A phenylalanine on a strand of YabP, a sporulation protein from Bacillota, offers an aromatic ring right beside two aspartates. Our binder, an antibody Fv, covers this patch and the neighbouring strands. All the structures and binding effects we discuss are computed, not measured.

Target sequence: MENKGSPLYQLTLTNREVLSATGVLQVESFDDSQIVAATKLGPLVIKGEGLHITHLNLEEGQLTLEGVVSGIQYVEDRKAKLKTRSKGIMDRLFK

Starting design: VH: EVQLVQSGAEVKKPGASVKVSCKASGYTFSVDVMHWVRQAPGQGLEWIGTIYLNTGRTTYRRKFQGRVTMTADTSTSTVYMELSSLRSEDTAVYYCARTNYEEHPAYVIDYWGQGTLVTVSS VL: DVQVTQSPSSLSASVGDRVTITCRSSQSRPPSSRRNYVSWYLHKPGKAPQLLIYEASNRASGVPDRFSGSGSGTDFTLTISSLQPEDFATYYCQQYYFSSYTFGQGTKVEIK

Predicted starting complex, target first:
């Protein structure tokens, strides 16, 4: 009997223009310079220019966005909370 | 059900300012995006700008930069567009409109308010 | 700025006619994507605009099959296969480009 693999959550960036993420639980905030998402791997902050969501399926945990990506950061508990309106997502994730 | 209800018609003199409101009712998602689009008499649709409700970030069409200000009051689910230094060519119907990213890609404008007529005359 | 030009500016047609409207963008495609960021809207006086087509060829929910969109690059087409009485309106194409939205000047479809 073959072992089943662990769940795999991926983050893929193509040409710094297309970003796909899995394990997405919620998109907490979004504008053309920043997207904040709750994920199974922790809160995720994506920074850039001209950002826009092209696909979102929260039942499958899928997020795809396009634009010019300049930063990708998972936010840890010990770091300062995000300055955006994503305070509620951080509280839900760490309760 | 989401509805976008705008304030009533306005008559202004050249050089004045106008502030149009757009109240969302029903459910507002944390990533809702609001646009303002106008149509002058005999003219087509013209995008003015966009406000991202959760961050307050705004993006304006270049020709309106310096004259337009968009704001939101999340406690009342209301978005405002203020246009200053009015000229006769600013006479138009002003629409607020929303992107619903659950049904379409986030750049698609798919839900529109009823429009607000702003008349600028001497 | 992206320039978006529609052709024709107006046309006269009868119920049952096939109508074709073209849209040309000064930008061959957005620099951040291979997607066709072109949408089509129907607008009647006194009413809010209505989305018909997004991403050049996808019908929005509830839009009748007689509406279809095609094209890529800089040239896009809206086709109404058999014009109905409720289709007499002004049609706009719209391009998204890097956080900016540009509408064409519109095509008025009038009853003949």
């Amino acid at each position: 009997m073959e072992n089943k693999g662990s769940p795999l959550y991926q983050l893929t960036l193509t040409n710094r223009e297309v970003l796909s993420a899995t394990g997405v639980l919620q998109v907490e905030s979004f504008d053309d310079s920043q997207i904040v998402a709750a994920t199974k791997l922790g809160p995720l902050v994506i920074k850039g220019e001209g950002l826009h969501i092209t696909h979102l399926n929260l039942e499958e945990g899928q997020l795809t966005l396009e634009g010019v990506v300049s930063g990708i950061q998972y936010v840890e508990d010990r770091k300062a909370k995000l300055k955006t309106r994503s305070k509620g997502i951080m509280d839900r994730l760490f309760k | 059900e989401v509805q976008l209800v705008q304030s009533g018609a306005e008559v202004k003199k050249p050089g004045a300012s106008v502030k149009v409101s757009c109240k969302a009712s029903g459910y507002t998602f944390s990533v809702d995006v609001m646009h303002w689009v106008r149509q002058a008499p005999g003219q087509g649709l013209e995008w003015i700008g966009t406000i991202y409700l959760n961050t307050g970030r705004t993006t304006y069409r270049r020709k309106f930069q310096g004259r337009v200000t968009m704001t939101a009051d999340t406690s009342t689910s209301t978005v405002y567009m203020e246009l200053s230094s009015l000229r006769s060519e600013d006479t138009a119907v002003y629409y607020c409109a929303r992107t619903n990213y659950e049904e379409h890609p986030a750049y698609v404008i798919d839900y529109w308010g009823q429009g607000t007529l702003v008349t600028v005359s001497s | 700025d992206v320039q978006v030009t529609q052709s024709p500016s107006s046309l006269s047609a009868s119920v049952g006619d096939r109508v074709t409207i073209t849209c040309r963008s000064s930008q061959s495609r957005p620099p951040s994507s291979r997607r066709n960021y072109v949408s089509w809207y129907l607008h009647k006086p006194g009413k809010a605009p209505q989305l018909l087509i997004y991403e050049a060829s996808n019908r929005a929910s509830g839009v009748p099959d007689r509406f279809s969109g095609s094209g890529s690059g800089t040239d896009f087409t809206l086709t109404i296969s058999s014009l109905q009485p409720e289709d007499f309106a002004t049609y706009y194409c719209q391009q998204y480009y890097f956080s900016s939205y540009t509408f064409g000047q519109g095509t008025k479809v009038e009853i003949k």

Binder residues carry H: or L: for the heavy or light chain, and target residues have no prefix. Numbering is sequential along each chain. Each candidate is compared with its parent, the best design so far.

## Candidate 1: L:R35W

L:Arg35, in CDR-L1, rests against Thr54 and forms a salt bridge with Glu66. What would you expect from L:R35W?

Prediction: Expect roughly unchanged binding, so the parent stays. Tryptophan finds no lasting contact with the target, which suggests that the salt bridge brings little net benefit.

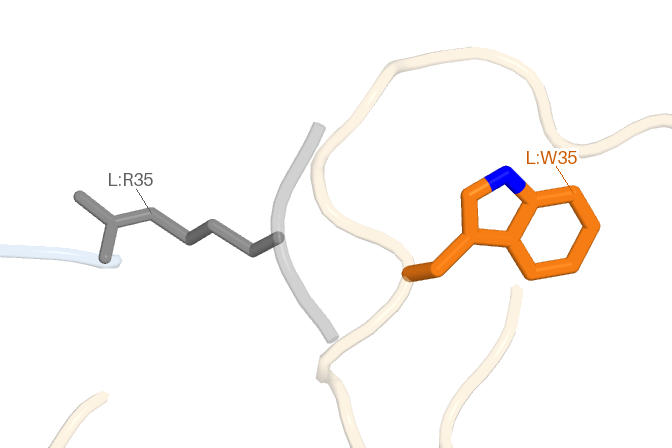
L:R35W with the old binder laid onto the new pose, old side chain gray and new orange; target residues, blue in other close-ups, are too distant to draw. Only one of the repeated predictions is pictured each time, with dashes for its possible hydrogen bonds; a bond that most other predictions lack is treated as absent in the text.

## Candidate 2: H:R57K

In CDR-H2, H:Arg57 lies along Asp31, Asp32 and Ser33, pairing its charge with Asp32. Is the binder improved by H:R57K?

Prediction: It appears so, and this becomes the parent. Lysine keeps the Asp32 salt bridge and the Asp31 contact. Its more compact charged group may suit these aspartates better, though no added contact explains the gain.

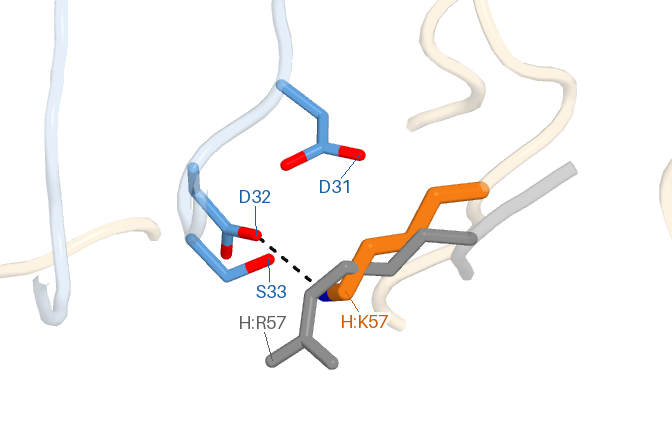
H:R57K beside target Asp31, Asp32 and Ser33.

## Candidate 3: L:R35H

L:Arg35 still touches Thr54 and pairs with Glu66. What's the verdict on L:R35H?

Prediction: Favourable. Computed binding improves, and we carry histidine forward. It keeps Thr54 but gives up Glu66, and the pose shifts. H:Val31 reaches Ile89, H:Tyr101 trades Leu56 for Leu93, and L:Ser32 hydrogen-bonds to Asn15. Meanwhile H:Pro105 leaves Thr54 and H:Ala106 loses its backbone hydrogen bond to Ile53. A small ring may fit against Thr54 where tryptophan does not, although the benefit could lie in the wider rearrangement.

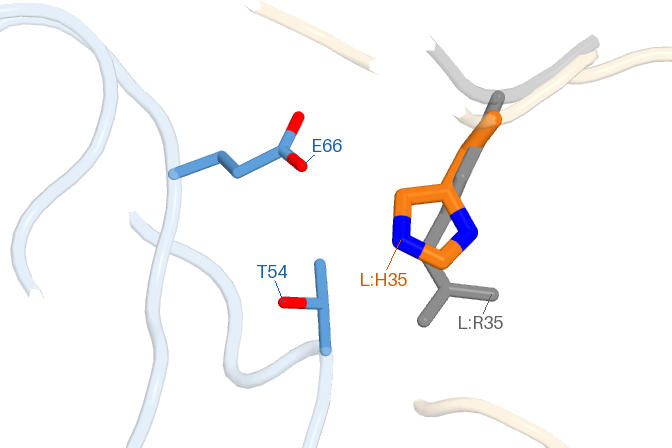
L:R35H near target Thr54 and Glu66, with the old binder laid onto the new pose.

## Candidate 4: L:S32Y

L:Ser32, also in CDR-L1, hydrogen-bonds to Asn15 and Glu17. Does the L:S32Y variant bind more tightly than the parent?

Prediction: No; modelled binding is far weaker, and serine stays. The complex has no reliable pose from which to read contacts. Perhaps the loop, as it sits in this parent, cannot accommodate a large ring.

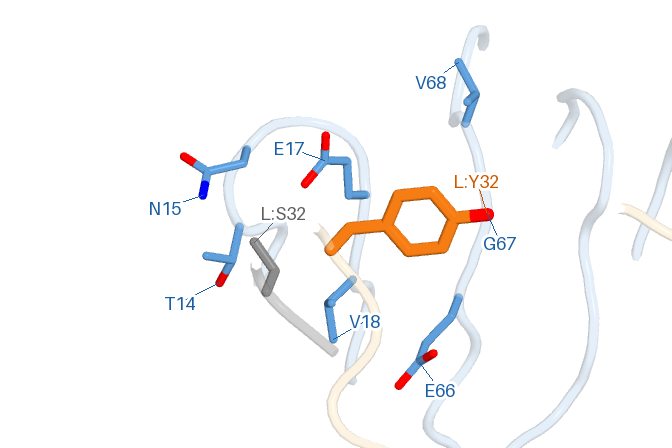
L:S32Y among target residues including Asn15, Glu17 and Glu66.

## Candidate 5: H:Y52Q

The ring of H:Tyr52, in CDR-H2, lies across Phe30, Asp31 and Asp32. What would you expect if we applied H:Y52Q?

Prediction: Expect much weaker binding, so we keep tyrosine. Glutamine touches Phe30 and hydrogen-bonds to its backbone, but leaves both aspartates. As the binder shifts, H:Val31 exchanges Ile89 for Val27, Phe30 and Leu56, while hydrogen bonds from H:Asn54 to the Phe30 backbone and H:Thr55 to Asp31 disappear. The broad ring probably helps seat the whole loop.

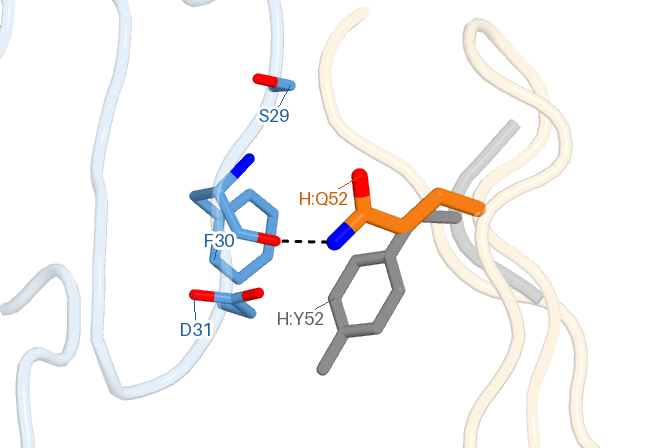
H:Y52Q near target Ser29, Phe30 and Asp31, with the old binder laid onto the new pose.

## Candidate 6: H:Y52N

Take H:Tyr52 again, spanning Phe30 through Asp32. Is the binder improved by the shorter amide of H:Y52N?

Prediction: It appears not; computed binding worsens sharply, and the parent stands. No dependable pose emerges. Asparagine can form hydrogen bonds, but presumably lacks the surface to cover this patch.

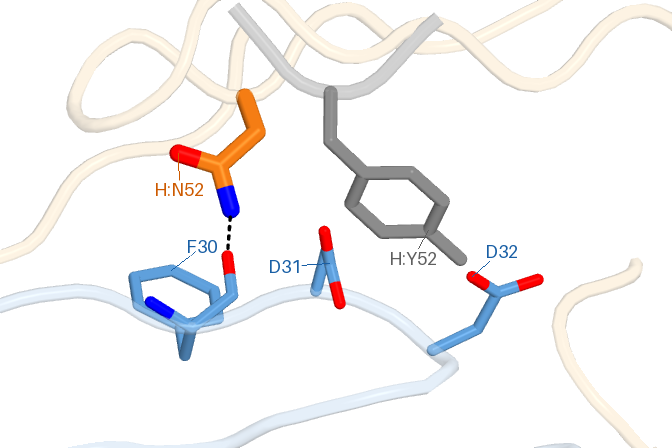
H:Y52N beside target Phe30, Asp31 and Asp32.

## Candidate 7: L:S99G

From CDR-L3, L:Ser99 touches Asp32 and hydrogen-bonds to it. What's the verdict on L:S99G?

Prediction: Unfavourable, with far weaker binding expected, so serine remains. Glycine makes no stable contact and the pose moves, parting L:Phe98 from Glu49 and Gly50 and breaking the bond between L:Ser32 and Asn15. Removing the hydroxyl and freeing the backbone may together unsettle the loop.

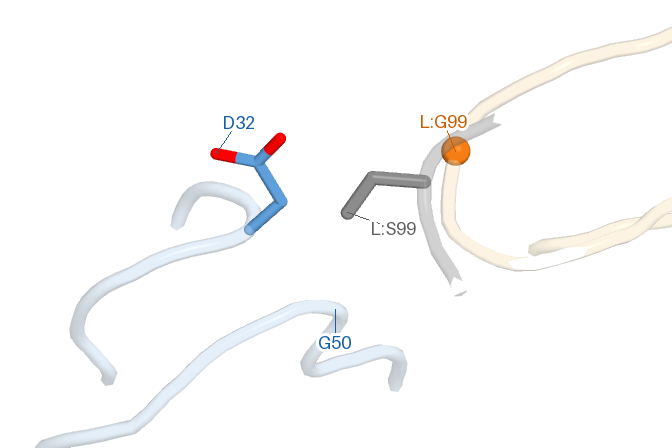
L:S99G with target Asp32 and Gly50.

## Candidate 8: L:F98S

Next door, L:Phe98 covers Glu49, Gly50 and Val68. Does the L:F98S variant bind more tightly than the parent?

Prediction: No; predicted binding is much weaker, and we retain phenylalanine. Serine loses hold of that surface. The binder shifts, regaining the contact of H:Tyr101 with Leu56 and the backbone bond of H:Ala106 with Ile53, while losing contacts with Ile89, Leu93 and Asn15. Those gains apparently cannot replace the ring's packing.

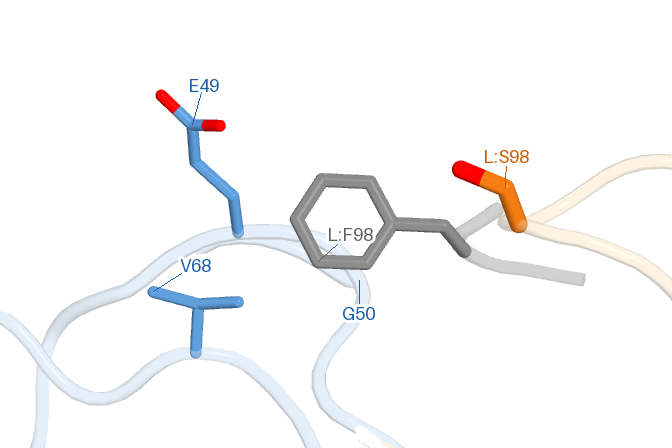
L:F98S with target Glu49, Gly50 and Val68.

## Candidate 9: H:Y52R

H:Tyr52 touches the acidic Asp31 and Asp32 as well as Phe30. What would you expect from the positive charge of H:Y52R?

Prediction: Expect far weaker binding; the parent is unchanged. The variant cannot be placed on the target with confidence. Complementary charge on a flexible chain seems a poor replacement for the shape of tyrosine.

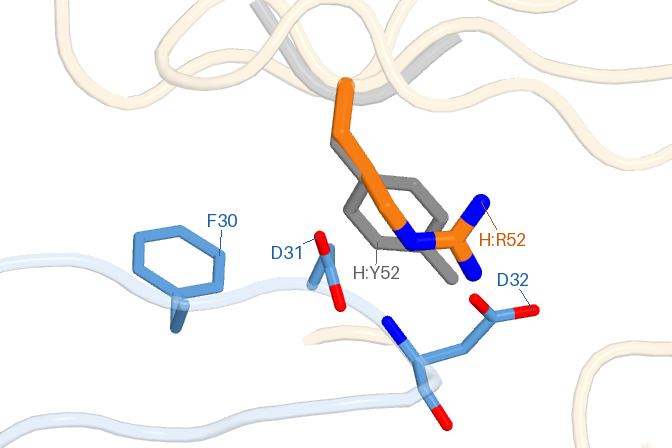
H:Y52R laid onto the parent's pose, beside target Phe30, Asp31 and Asp32.

## Candidate 10: H:A106S

In this parent, H:Ala106 of CDR-H3 only grazes Ile53. Is the binder improved by H:A106S?

Prediction: It appears so, and this is our new parent. Serine nestles against Phe30 and Ile53, restores the backbone-to-backbone hydrogen bond with Ile53, and adds a side-chain bond to that same backbone. The pose adjusts: H:Tyr101 meets Val27 and Ile53, H:Pro105 returns to Thr54, and the Ile89 and Leu93 contacts go. The hydroxyl plausibly fastens the loop to the strand.

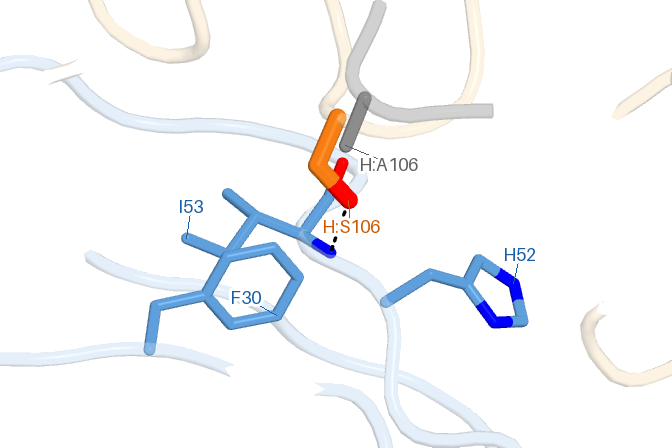
H:A106S beside target Phe30, His52 and Ile53.

## Candidate 11: H:Y52L

H:Tyr52 still lies over Phe30, Asp31 and Asp32. What's the verdict on the hydrophobic substitution H:Y52L?

Prediction: Unfavourable. Modelled binding falls steeply, and tyrosine stays. With no trustworthy pose, we can only infer that a branched hydrocarbon does not reproduce what the flat ring and its hydroxyl provide.

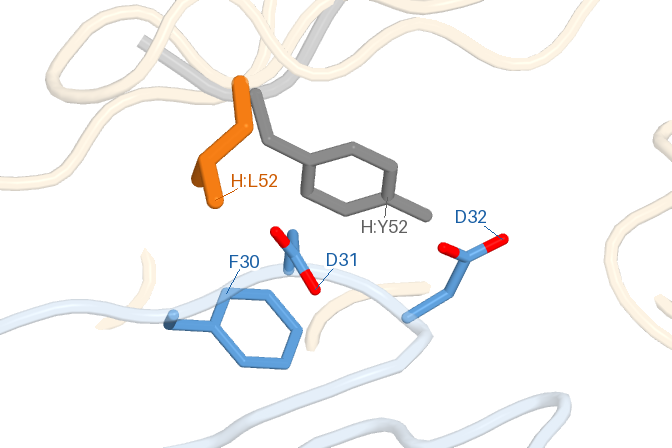
H:Y52L laid onto the parent's pose, beside target Phe30, Asp31 and Asp32.

## Candidate 12: H:S30G

H:Ser30, in CDR-H1, has no persistent contact with the target. Does the H:S30G variant bind more tightly than the parent?

Prediction: No, computed binding is essentially unchanged, and we keep the parent. Glycine makes no lasting contact either, so there is probably little here to lose.

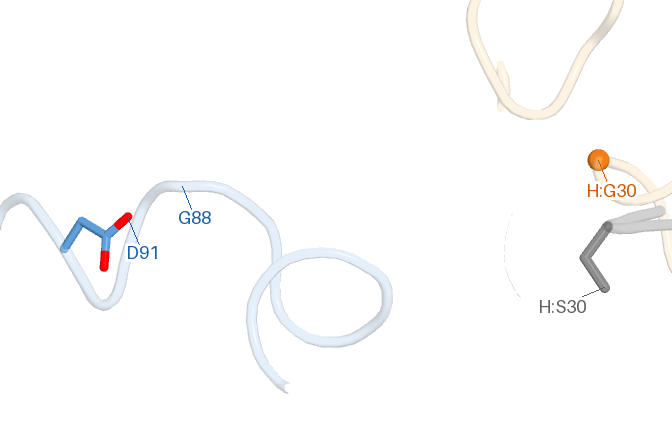
H:S30G with target Gly88 and Asp91.

## Candidate 13: H:Y52N

H:Tyr52 touches Asp31 and Asp32, and now shares Phe30 with H:Ser106. What would you expect from H:Y52N in this setting?

Prediction: Expect much weaker binding once more, so the parent holds. The pose is again uncertain. The added CDR-H3 contacts apparently cannot compensate for losing tyrosine.

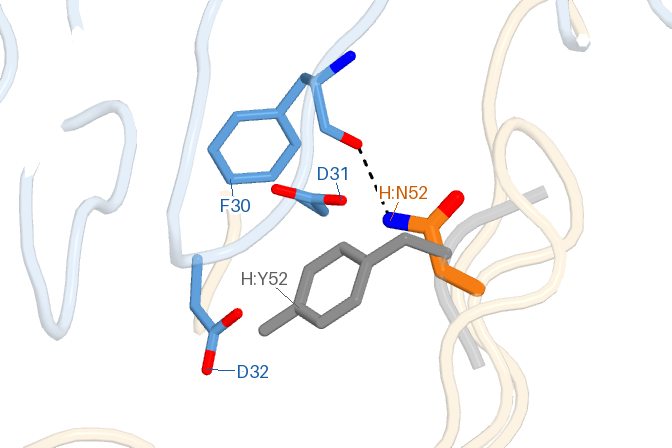
H:Y52N with target Phe30, Asp31 and Asp32.

## Candidate 14: L:S99Y

L:Ser99 offers its hydroxyl to Asp32. Is the binder improved by L:S99Y, which puts a hydroxyl on a ring?

Prediction: It appears not; predicted binding worsens greatly, and serine stays. Tyrosine touches Asp32 and Gly50 without making the hydrogen bond, and H:Tyr107 loses Thr54. Taken with the glycine result, this suggests that the position needs a hydroxyl close to the backbone.

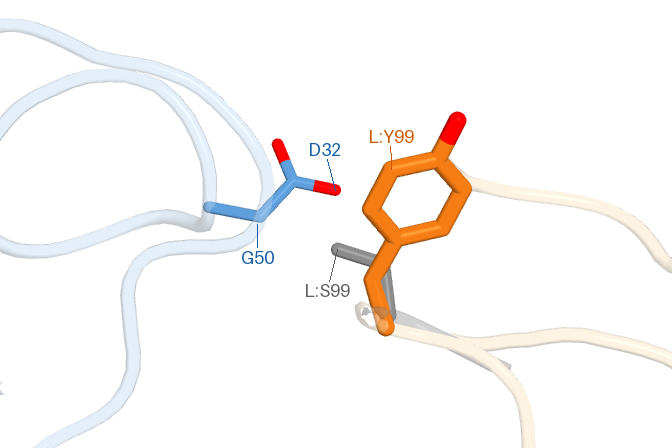
L:S99Y beside target Asp32 and Gly50.

## Candidate 15: L:S32Y

L:Ser32 still hydrogen-bonds to Asn15 and Glu17. What's the verdict on L:S32Y in the current parent?

Prediction: Neutral. Modelled binding is about the same, so the substitution is not adopted. Tyrosine trades the hydrogen bonds for packing against Glu17, Glu66 and Gly67. Only H:A106S separates this from candidate 4, so the pose that comes with H:Ser106 may leave room for the ring or depend less on those bonds.

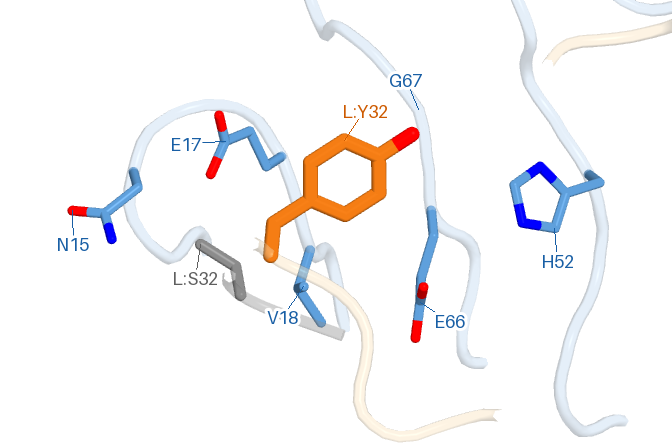
L:S32Y among target residues including Glu17, Glu66 and Gly67.

## Candidate 16: L:F98H

L:Phe98 continues to rest on Glu49, Gly50 and Val68. Does the L:F98H variant bind more tightly than the parent?

Prediction: No, expected binding is essentially unchanged, and the parent stays. Histidine only brushes Val68, and H:Tyr107 loses Thr54, so the contacts do not explain the tolerance. A ring may preserve something that serine cannot, but those two substitutions have different parents.

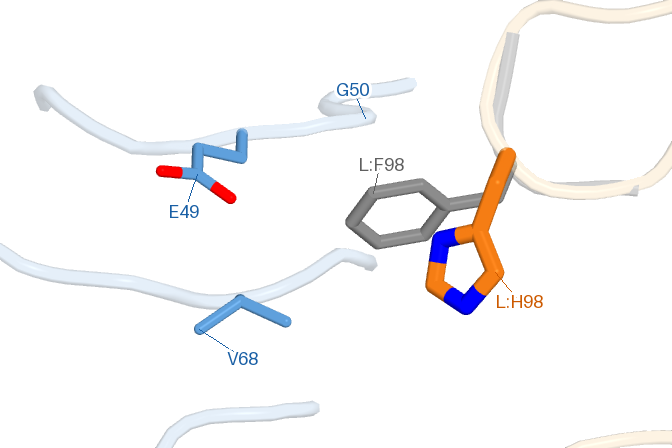
L:F98H with target Glu49, Gly50 and Val68.

## What does YabP want from a binder?

The best design is candidate 10, carrying H:R57K + H:A106S + L:R35H. It has a confidently modelled interface and is predicted to bind far better than the start.

Final design: VH: EVQLVQSGAEVKKPGASVKVSCKASGYTFSVDVMHWVRQAPGQGLEWIGTIYLNTGKTTYRRKFQGRVTMTADTSTSTVYMELSSLRSEDTAVYYCARTNYEEHPSYVIDYWGQGTLVTVSS VL: DVQVTQSPSSLSASVGDRVTITCRSSQSRPPSSRHNYVSWYLHKPGKAPQLLIYEASNRASGVPDRFSGSGSGTDFTLTISSLQPEDFATYYCQQYYFSSYTFGQGTKVEIK

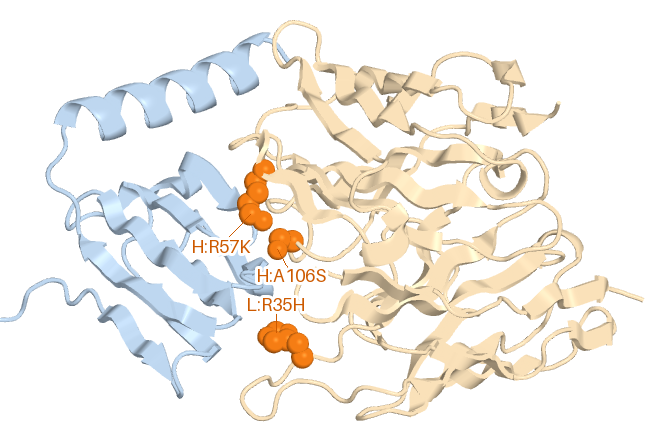
The final complex, with the target pale blue, the binder pale orange and side chains that differ from the start as orange spheres.

The predictions favour H:Tyr52 across Phe30, Asp31 and Asp32, surrounded by polar partners for the aspartates: the charge of H:Lys57 and the short hydroxyl side chains of H:Thr55, H:Thr59 and L:Ser99. They favour a small hydrogen-bond donor, H:Ser106, at the Ile53 backbone, and the compact L:His35 against Thr54, even at the cost of a salt bridge. A ring such as L:Phe98 appears to suit the surface near Val68. L:Tyr37, L:Tyr96 and H:Tyr107 surround target His52, although these tyrosines, like the threonines, are untested by substitution.

The predictions argue against an amide, arginine or leucine in place of H:Tyr52, against removing or greatly enlarging the side chain of L:Ser99, and against shrinking L:Phe98 to serine. They also make L:Ser32 the safer choice beside Asn15 and Glu17, where tolerance for bulk depends on the rest of the binder.